# Nanobody mutations at the surface of a DUF4019 protein

The target was a DUF4019 domain-containing protein from Agarivorans: MKINKELKTEAVNEALAWLHLIDNSHYGKAYKATADYFRSQISLDELSKRITLVNQQVGETTRRTFKSANHICKVPNAPVGDYVVIEFELEAEYLQKVIETVTPVFENGHWKVCGYYVSAA

The starting binder was a nanobody: EVQLVESGGGVVQPGGSLRLSCAASGFTLSRYIMAWYRQAAGIERELIASIFGEDDIRYVDSVKGRFTISRDNSENTMYLQMNSLRAEDTGLYYCARIVVFEMGSDYWGQGTLVTVSS

Here is the predicted structure of the unmutated complex.
């Protein structure tokens, strides 16, 4: 599917809203705001454990700056669909050059988060 | 394609040492949170050590002082040096590239077995 600029902007806004939930430790709400496929693969308890691991490594977010958004249709071992891979530059308590990657998928007329990880810049 | 291959497991007496290796391909492992997990029979996998960035290394208390995580960026390989091994360290050891969640799958190796027995 061709993704126009407005749809891509909506995906970025959903990623930011989701990250706000994570930043405020609202993991139950964050879990419910993820895509159906994701919830079939991982429990709330496991999501919470993995976010805790990331937080122990990087610390609290002090600044988040949008870097990029790229539309893709194929993700290994996931349904074919419309995904937007969104990168932010993260400055956090323990590390300053971290890339935060959030991936919404378009599901039933809405963007839902189905991927999140951090990497070094 | 992302691949992780663990090796170096074996049978060792209590108090002995082993060095596990995790060879990574399809990505640069120094750019990600990398971790070692272990799984004893009938128990959920347990995180034991992680490494991120240049030198951010964490251990769980049960292995702190006995195990050392490291990596060789030129070989794209992570290691776990295990000293002063105990019977309770027996299990299947996995390396992992840590994602909070992934659209497709977690990235794990097949595991390498460590048996500590007299």
């Amino acid at each position: 599917m061709k993704i126009n600029k407005e749809l891509k902007t909506e995906a970025v806004n959903e990623a930011l809203a989701w990250l706000h939930l994570i930043d405020n430790s609202h993991y139950g709400k964050a879990y419910k705001a993820t895509a159906d496929y994701f919830r079939s693969q991982i429990s709330l308890d496991e999501l919470s454990k993995r976010i805790t691991l990331v937080n122990q490594q990087v610390g609290e977010t002090t600044r988040r700056t949008f870097k990029s958004a790229n539309h893709i249709c194929k993700v290994p071992n996931a349904p074919v669909g419309d995904y937007v891979v969104i990168e932010f530059e993260l400055e956090a308590e323990y590390l300053q050059k971290v890339i935060e990657t959030v991936t919404p998928v378009f599901e039933n007329g809405h963007w839902k988060v189905c991927g999140y990880y951090v990497s070094a810049a | 394609e992302v691949q992780l291959v663990e090796s170096g497991g074996g049978v060792v007496q209590p108090g002995g040492s082993l060095r596990l290796s995790c060879a990574a391909s399809g990505f640069t492992l120094s750019r990600y949170i990398m971790a070692w997990y272990r799984q004893a029979a009938g128990i959920e996998r347990e995180l034991i050590a992680s490494i991120f960035g240049e030198d951010d290394i964490r251990y769980v208390d049960s292995v702190k002082g006995r195990f050392t995580i490291s990596r060789d960026n030129s070989e794209n390989t992570m290691y776990l040096q295990m000293n002063s091994l105990r019977a309770e360290d027996t299990g299947l050891y996995y390396c992992a590239r840590i994602v909070v969640f992934e659209m497709g799958s977690d990235y794990w190796g097949q595991g390498t077995l460590v048996t500590v027995s007299s």

The site comprised a target strand, Cys114 to Ala120, and neighbouring helices bearing Phe38, Arg50 and Gln57. The binder's CDR3 paired with that strand through backbone hydrogen bonds, while CDR1 and CDR2 met its far end and the region around target Gln57. Numbering is sequential along each chain and follows no antibody scheme.

All structures and binding changes here were computed, not measured. Each variant was compared with its parent, the best design up to that point.

1. Phe52 to Asp replaced a CDR2 ring that lay against target Gln57, Leu95, Val118 and Ser119. The variant was predicted to bind worse. It could not be placed reliably, perhaps because a short, charged side chain suited this partly hydrophobic patch poorly.

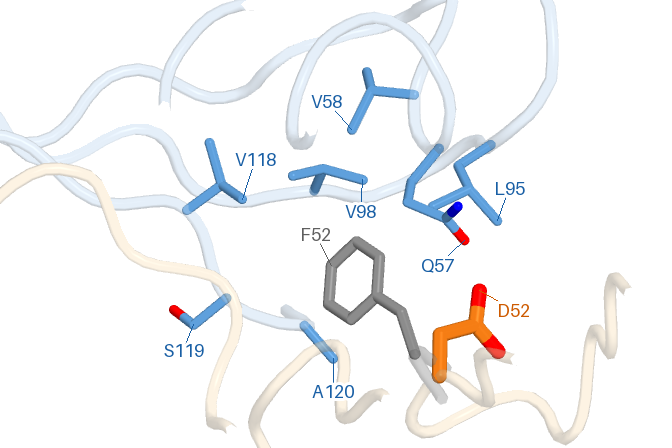
Phe52 to Asp near target Gln57, Leu95 and Val118, with the old side chain gray, the new one orange and target residues blue. Here and below, any dashes link polar atoms that lie close in one sampled model; the text follows the consensus of the predictions, so the two can differ.

2. Arg31 to Lys changed a CDR1 residue hydrogen-bonded to the backbone of target Ala120. Predicted binding was about the same. Lysine kept the backbone pairing but lost the side-chain bond, which suggested that the latter was dispensable.

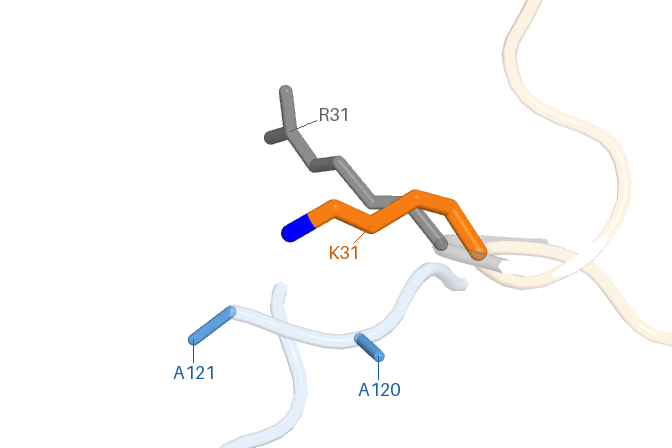
Arg31 to Lys beside target Ala120 and Ala121.

3. Ser50 to Tyr enlarged a CDR2 residue that hydrogen-bonded to target Gln57. The modelled interaction got weaker. No trustworthy pose emerged; the ring may have been too bulky for the space serine occupied.

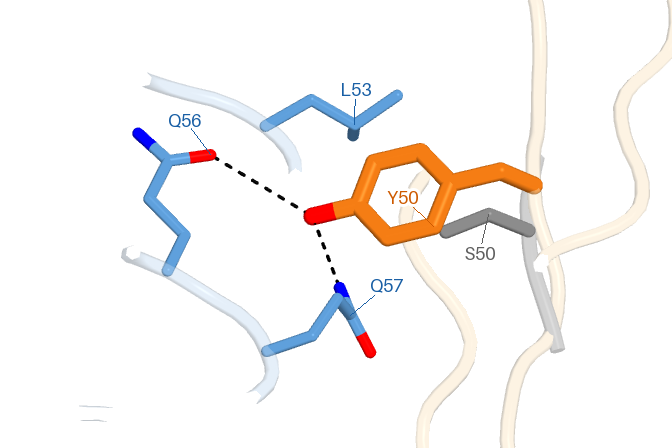
Ser50 to Tyr with target Leu53, Gln56 and Gln57.

4. Ser105 to Thr added a methyl group at a CDR3 position with no persistent target contact. The modelled interaction was essentially unchanged. Threonine found no steady partner either, so the methyl probably had little to act on.

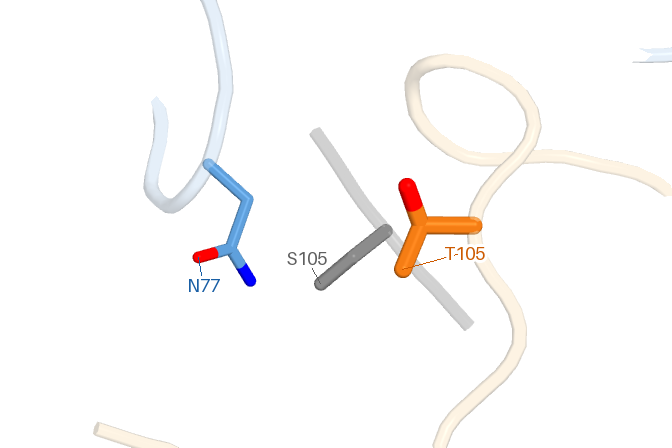
Ser105 to Thr near target Asn77.

5. Val100 to Asp altered a CDR3 residue nestled among target Arg50, Ile51, Val54 and Tyr116, its backbone paired with that of Tyr116. This variant was predicted to bind far worse, and its pose was uncertain. The cost of burying a carboxylate likely outweighed any attraction to target Arg50.

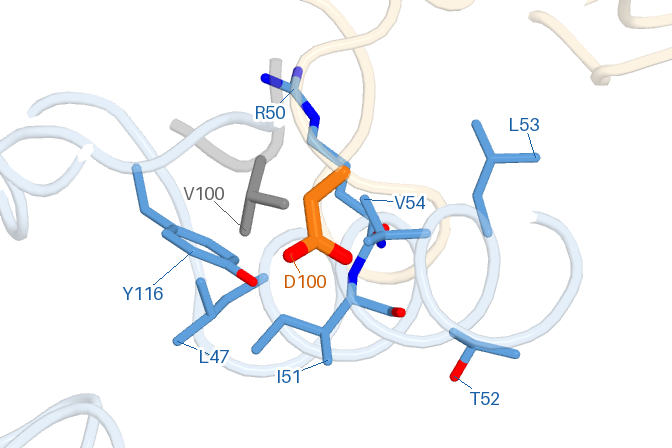
Val100 to Asp, laid onto the parent's pose, among target Arg50, Ile51, Val54 and Tyr116.

6. Phe52 to Glu put a longer acid in place of the ring touching target Gln57, Leu95, Val118 and Ser119. Predicted binding weakened. As with aspartate, no reliable pose was found, suggesting that extra reach could not replace the aromatic surface.

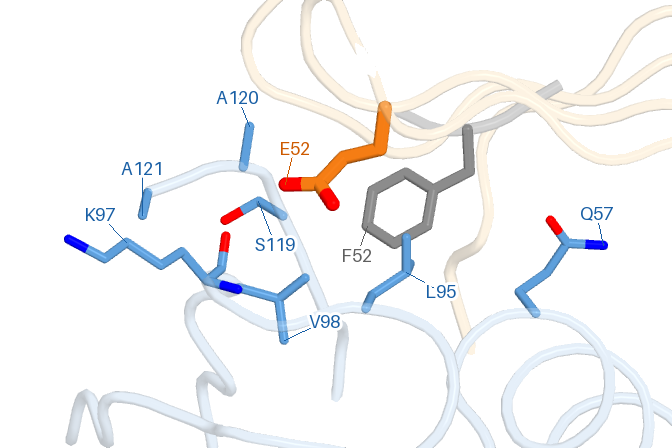
Phe52 to Glu near target Gln57, Leu95 and Ser119.

7. Gly104 to Ser gave a side chain to a CDR3 residue that only grazed target Tyr37, Pro76, Asn77 and Ala78. It made little difference to modelled binding. Serine rested against target Asn77, so a small group apparently fitted without adding much.

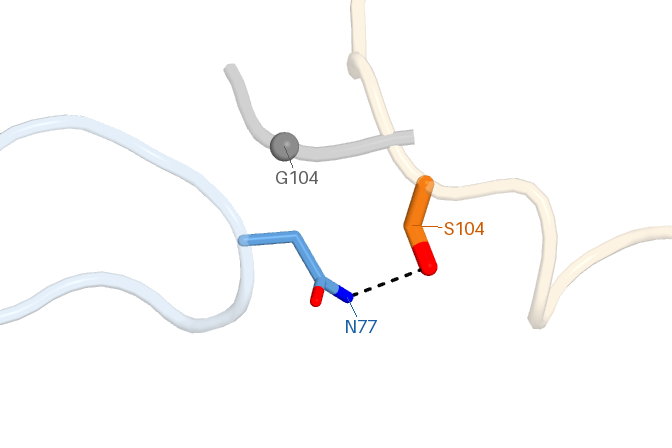
Gly104 to Ser beside target Asn77, with the parent laid onto the variant's pose.

8. Phe101 to Arg replaced a CDR3 ring surrounded by target Trp18, Phe38, Leu47 and Val113 to Tyr116. The variant was predicted to bind about as well as the parent. Arginine hydrogen-bonded to target Tyr37 and lay along Phe38 and Gln41, perhaps offsetting the loss of hydrophobic contacts and of CDR3 backbone bonds to the strand. The starting design remained the parent.

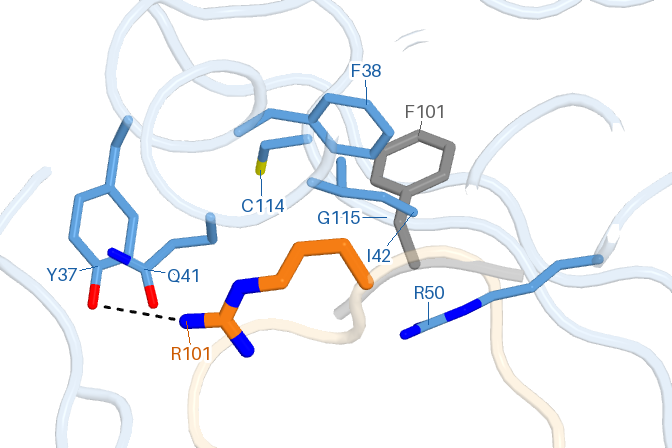
Phe101 to Arg with target Tyr37, Phe38 and Gln41.

9. Met103 to Pro changed a CDR3 residue that touched target Tyr83 and Cys114 and shared a backbone hydrogen bond with Cys114. The modelled interaction got much stronger, and this variant became the parent. Proline, which lacks an amide hydrogen, lost that bond but kept both packing partners. Binder Phe101 now reached target Tyr37 and Gln41, and the backbone of binder Val100 bonded to target Arg50. Proline's ring may have held the loop in a better-fitting shape.

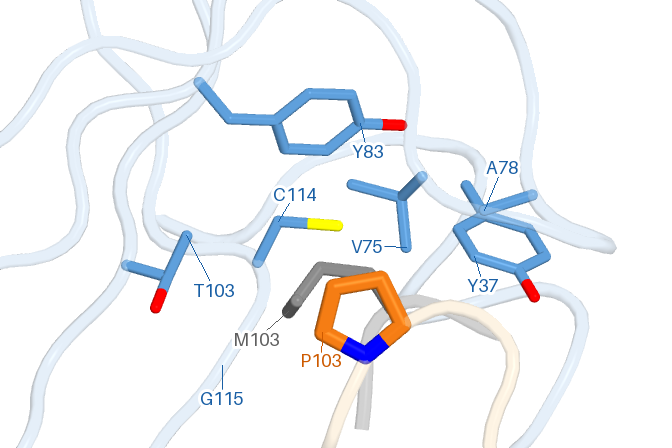
Met103 to Pro near target Tyr37, Tyr83 and Cys114.

10. Tyr32 to Leu swapped a CDR1 ring resting on target Tyr117 and Ser119 for a branched aliphatic group. Predicted binding improved, and the mutation was carried forward. Leucine kept the same partners, while binder Ile33 lost touch with target Val118; these contacts did not explain the gain.

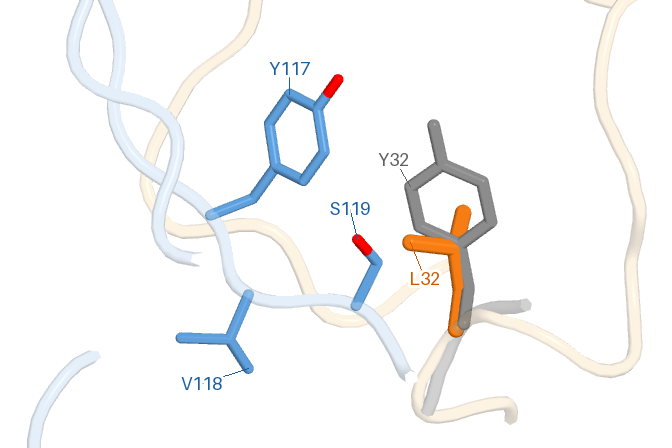
Tyr32 to Leu over target Tyr117, Val118 and Ser119.

11. Val99 to Ile lengthened a CDR3 side chain leaning on target Tyr117. The variant was predicted to bind better and became the parent. Isoleucine stayed on that ring, and its extra carbon probably covered it more fully. Elsewhere, binder Val100 gained contact with target Phe38, and binder Phe52 left target Leu95.

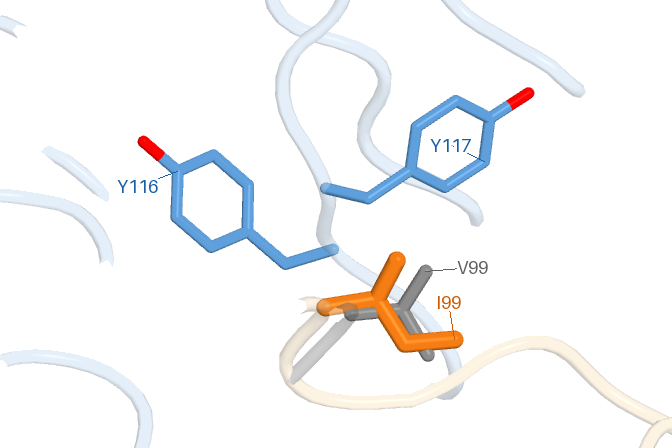
Val99 to Ile beside target Tyr116 and Tyr117.

12. Gly104 to Leu added bulk where the parent's backbone now hydrogen-bonded to target Tyr37. Modelled binding fell sharply. Leucine touched target Asn77, but the Tyr37 bond disappeared, as did the contact between binder Val100 and target Phe38. Since serine had been tolerated, albeit in an earlier parent, size was the likely problem.

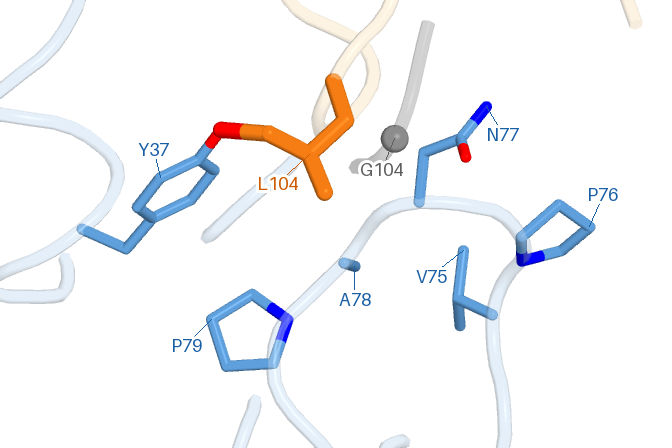
Gly104 to Leu with target Tyr37 and the loop around Asn77.

13. Ile99 to Leu moved the branch point of the side chain lying on target Tyr117. The modelled interaction weakened. Leucine still met that ring, but binder Glu102 no longer did, and binder Phe101 lost target Ile42. Branching next to the backbone, shared by valine and isoleucine, may have helped keep this stretch extended.

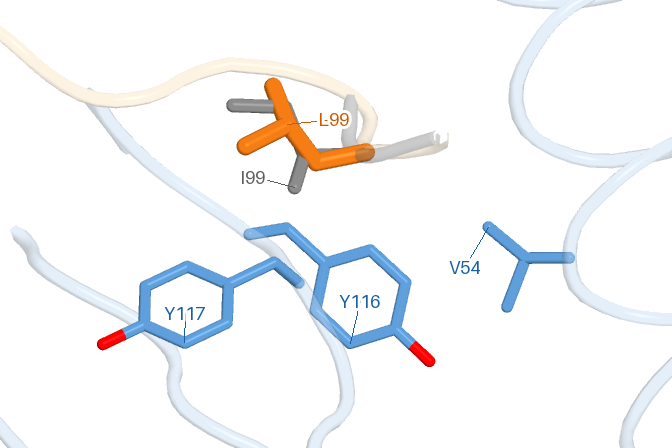
Ile99 to Leu near target Val54, Tyr116 and Tyr117.

14. Phe101 to Leu removed a ring that now contacted target Tyr37, Phe38, Gln41, Ile42, Cys114 and Gly115. The variant was predicted to bind worse. Leucine kept the backbone bond to target Tyr116 but sat toward Trp18 and Leu47, and binder Val100 lost its contact with target Phe38 and its bond to Arg50. Given the earlier tolerance of arginine, a long side chain with a flat end may have mattered more than hydrophobicity alone.

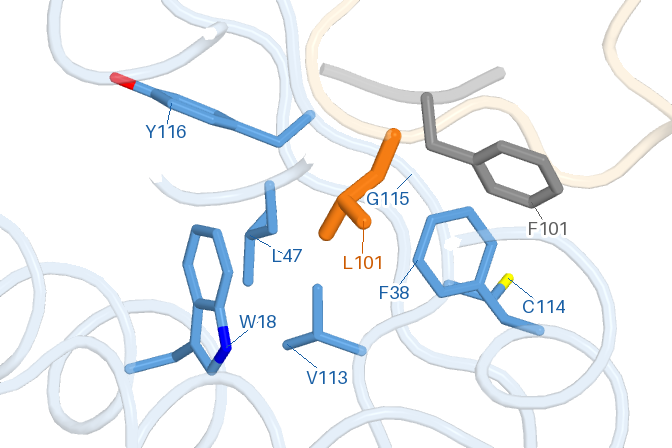
Phe101 to Leu among target Trp18, Phe38, Leu47 and Tyr116.

15. Phe52 to Leu put a smaller hydrophobe where the ring now met target Gln96, Ser119 and Ala120. Predicted binding declined. Leucine reached only target Leu95, so with both acids also unfavorable, the ring's breadth seemed to be what counted.

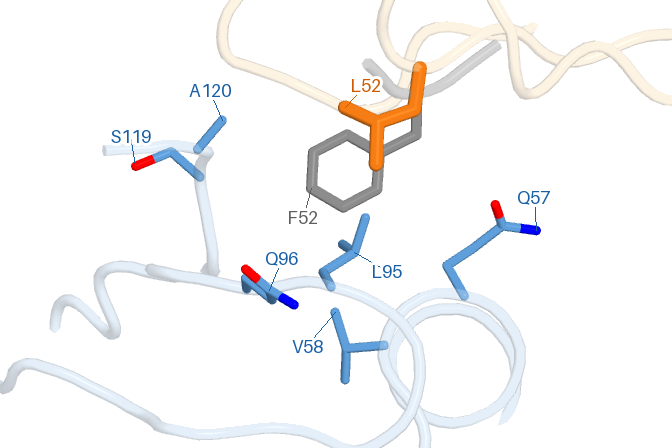
Phe52 to Leu with target Leu95, Gln96, Ser119 and Ala120.

16. Pro103 to Phe introduced an aromatic group at the position facing target Tyr83 and Cys114. The modelled interaction got much weaker. Phenylalanine added contacts with target Val75, Ala78 and Thr103, but binder Gly104 lost its bond to target Tyr37, and binder Phe101 lost target Ile42. As with methionine, a larger side chain apparently could not match proline's effect on loop shape.

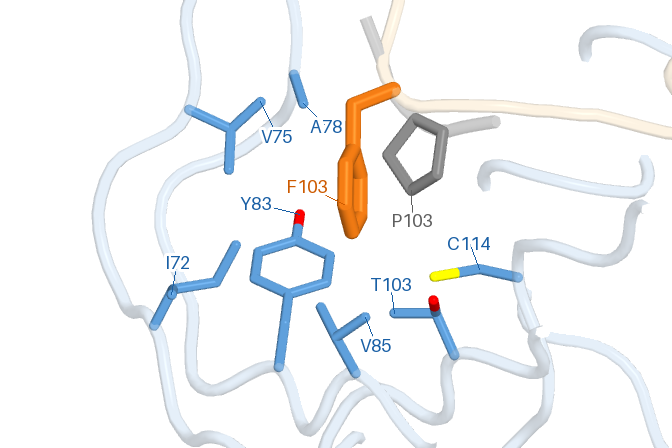
Pro103 to Phe among target Val75, Ala78, Tyr83, Thr103 and Cys114.

17. Ile99 to Gly removed the side chain covering target Tyr117. This variant was predicted to bind far worse. Glycine merely brushed the target, and binder Phe101 lost contact with target Gly115. Lost packing and a looser backbone probably both contributed.

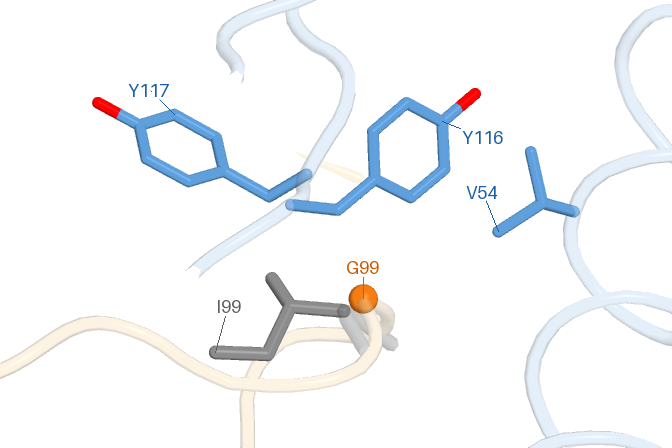
Ile99 to Gly near target Val54, Tyr116 and Tyr117.

18. Tyr107 to Glu put an acid in place of a CDR3 ring lying against target Arg50. Predicted binding dropped steeply. Glutamate formed no salt bridge or other lasting contact, and new hydrogen bonds from binder Asp56 to target Gln57 did not compensate. The ring likely offered the arginine a broad surface that a solvated carboxylate could not.

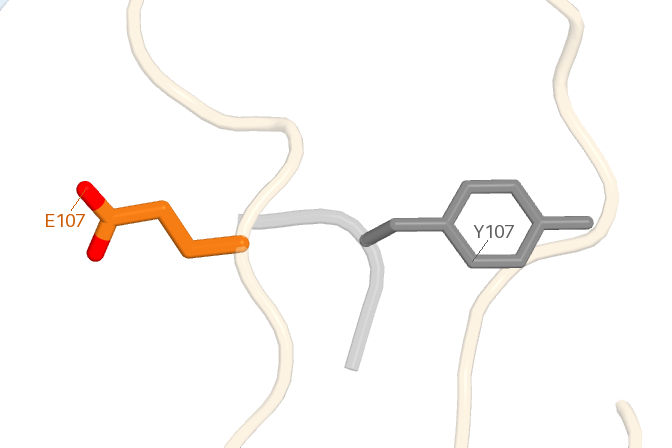
Tyr107 to Glu, with the parent laid onto the variant's pose and no target residue close enough to draw.

The best design was variant 11, which combined Tyr32 to Leu, Val99 to Ile and Met103 to Pro. It was predicted to bind far better than the starting nanobody, with a confidently modelled interface.

Its sequence was: EVQLVESGGGVVQPGGSLRLSCAASGFTLSRLIMAWYRQAAGIERELIASIFGEDDIRYVDSVKGRFTISRDNSENTMYLQMNSLRAEDTGLYYCARIIVFEPGSDYWGQGTLVTVSS

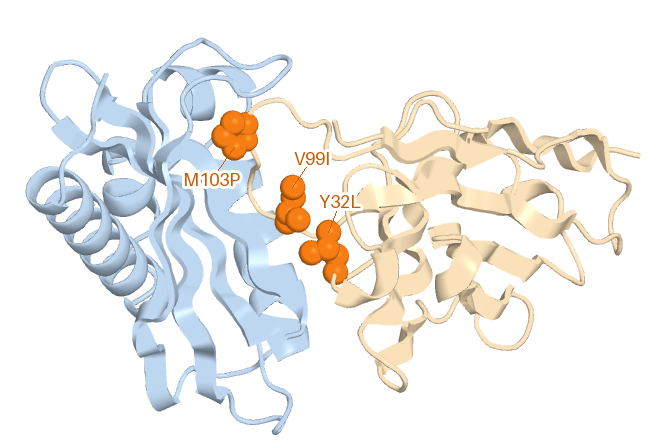
The final complex, with the target pale blue, the binder pale orange and the mutated side chains as orange spheres.

Against this target, the predictions favored a CDR3 paired with the backbone of target Tyr116 and shaped to fit around it. On the binder, that meant isoleucine at 99 over target Tyr117, hydrophobic valine at 100, a large side chain such as phenylalanine at 101, proline at 103 and a small residue at 104. Around this core, they favored leucine over tyrosine at binder position 32 and retention of the rings at 52 and 107, while 31 and 105 tolerated conservative mutations. They disfavored acids at binder positions 52, 100 and 107, bulk at 50, 103 and 104, leucine at 52, 99 and 101, and glycine at 99.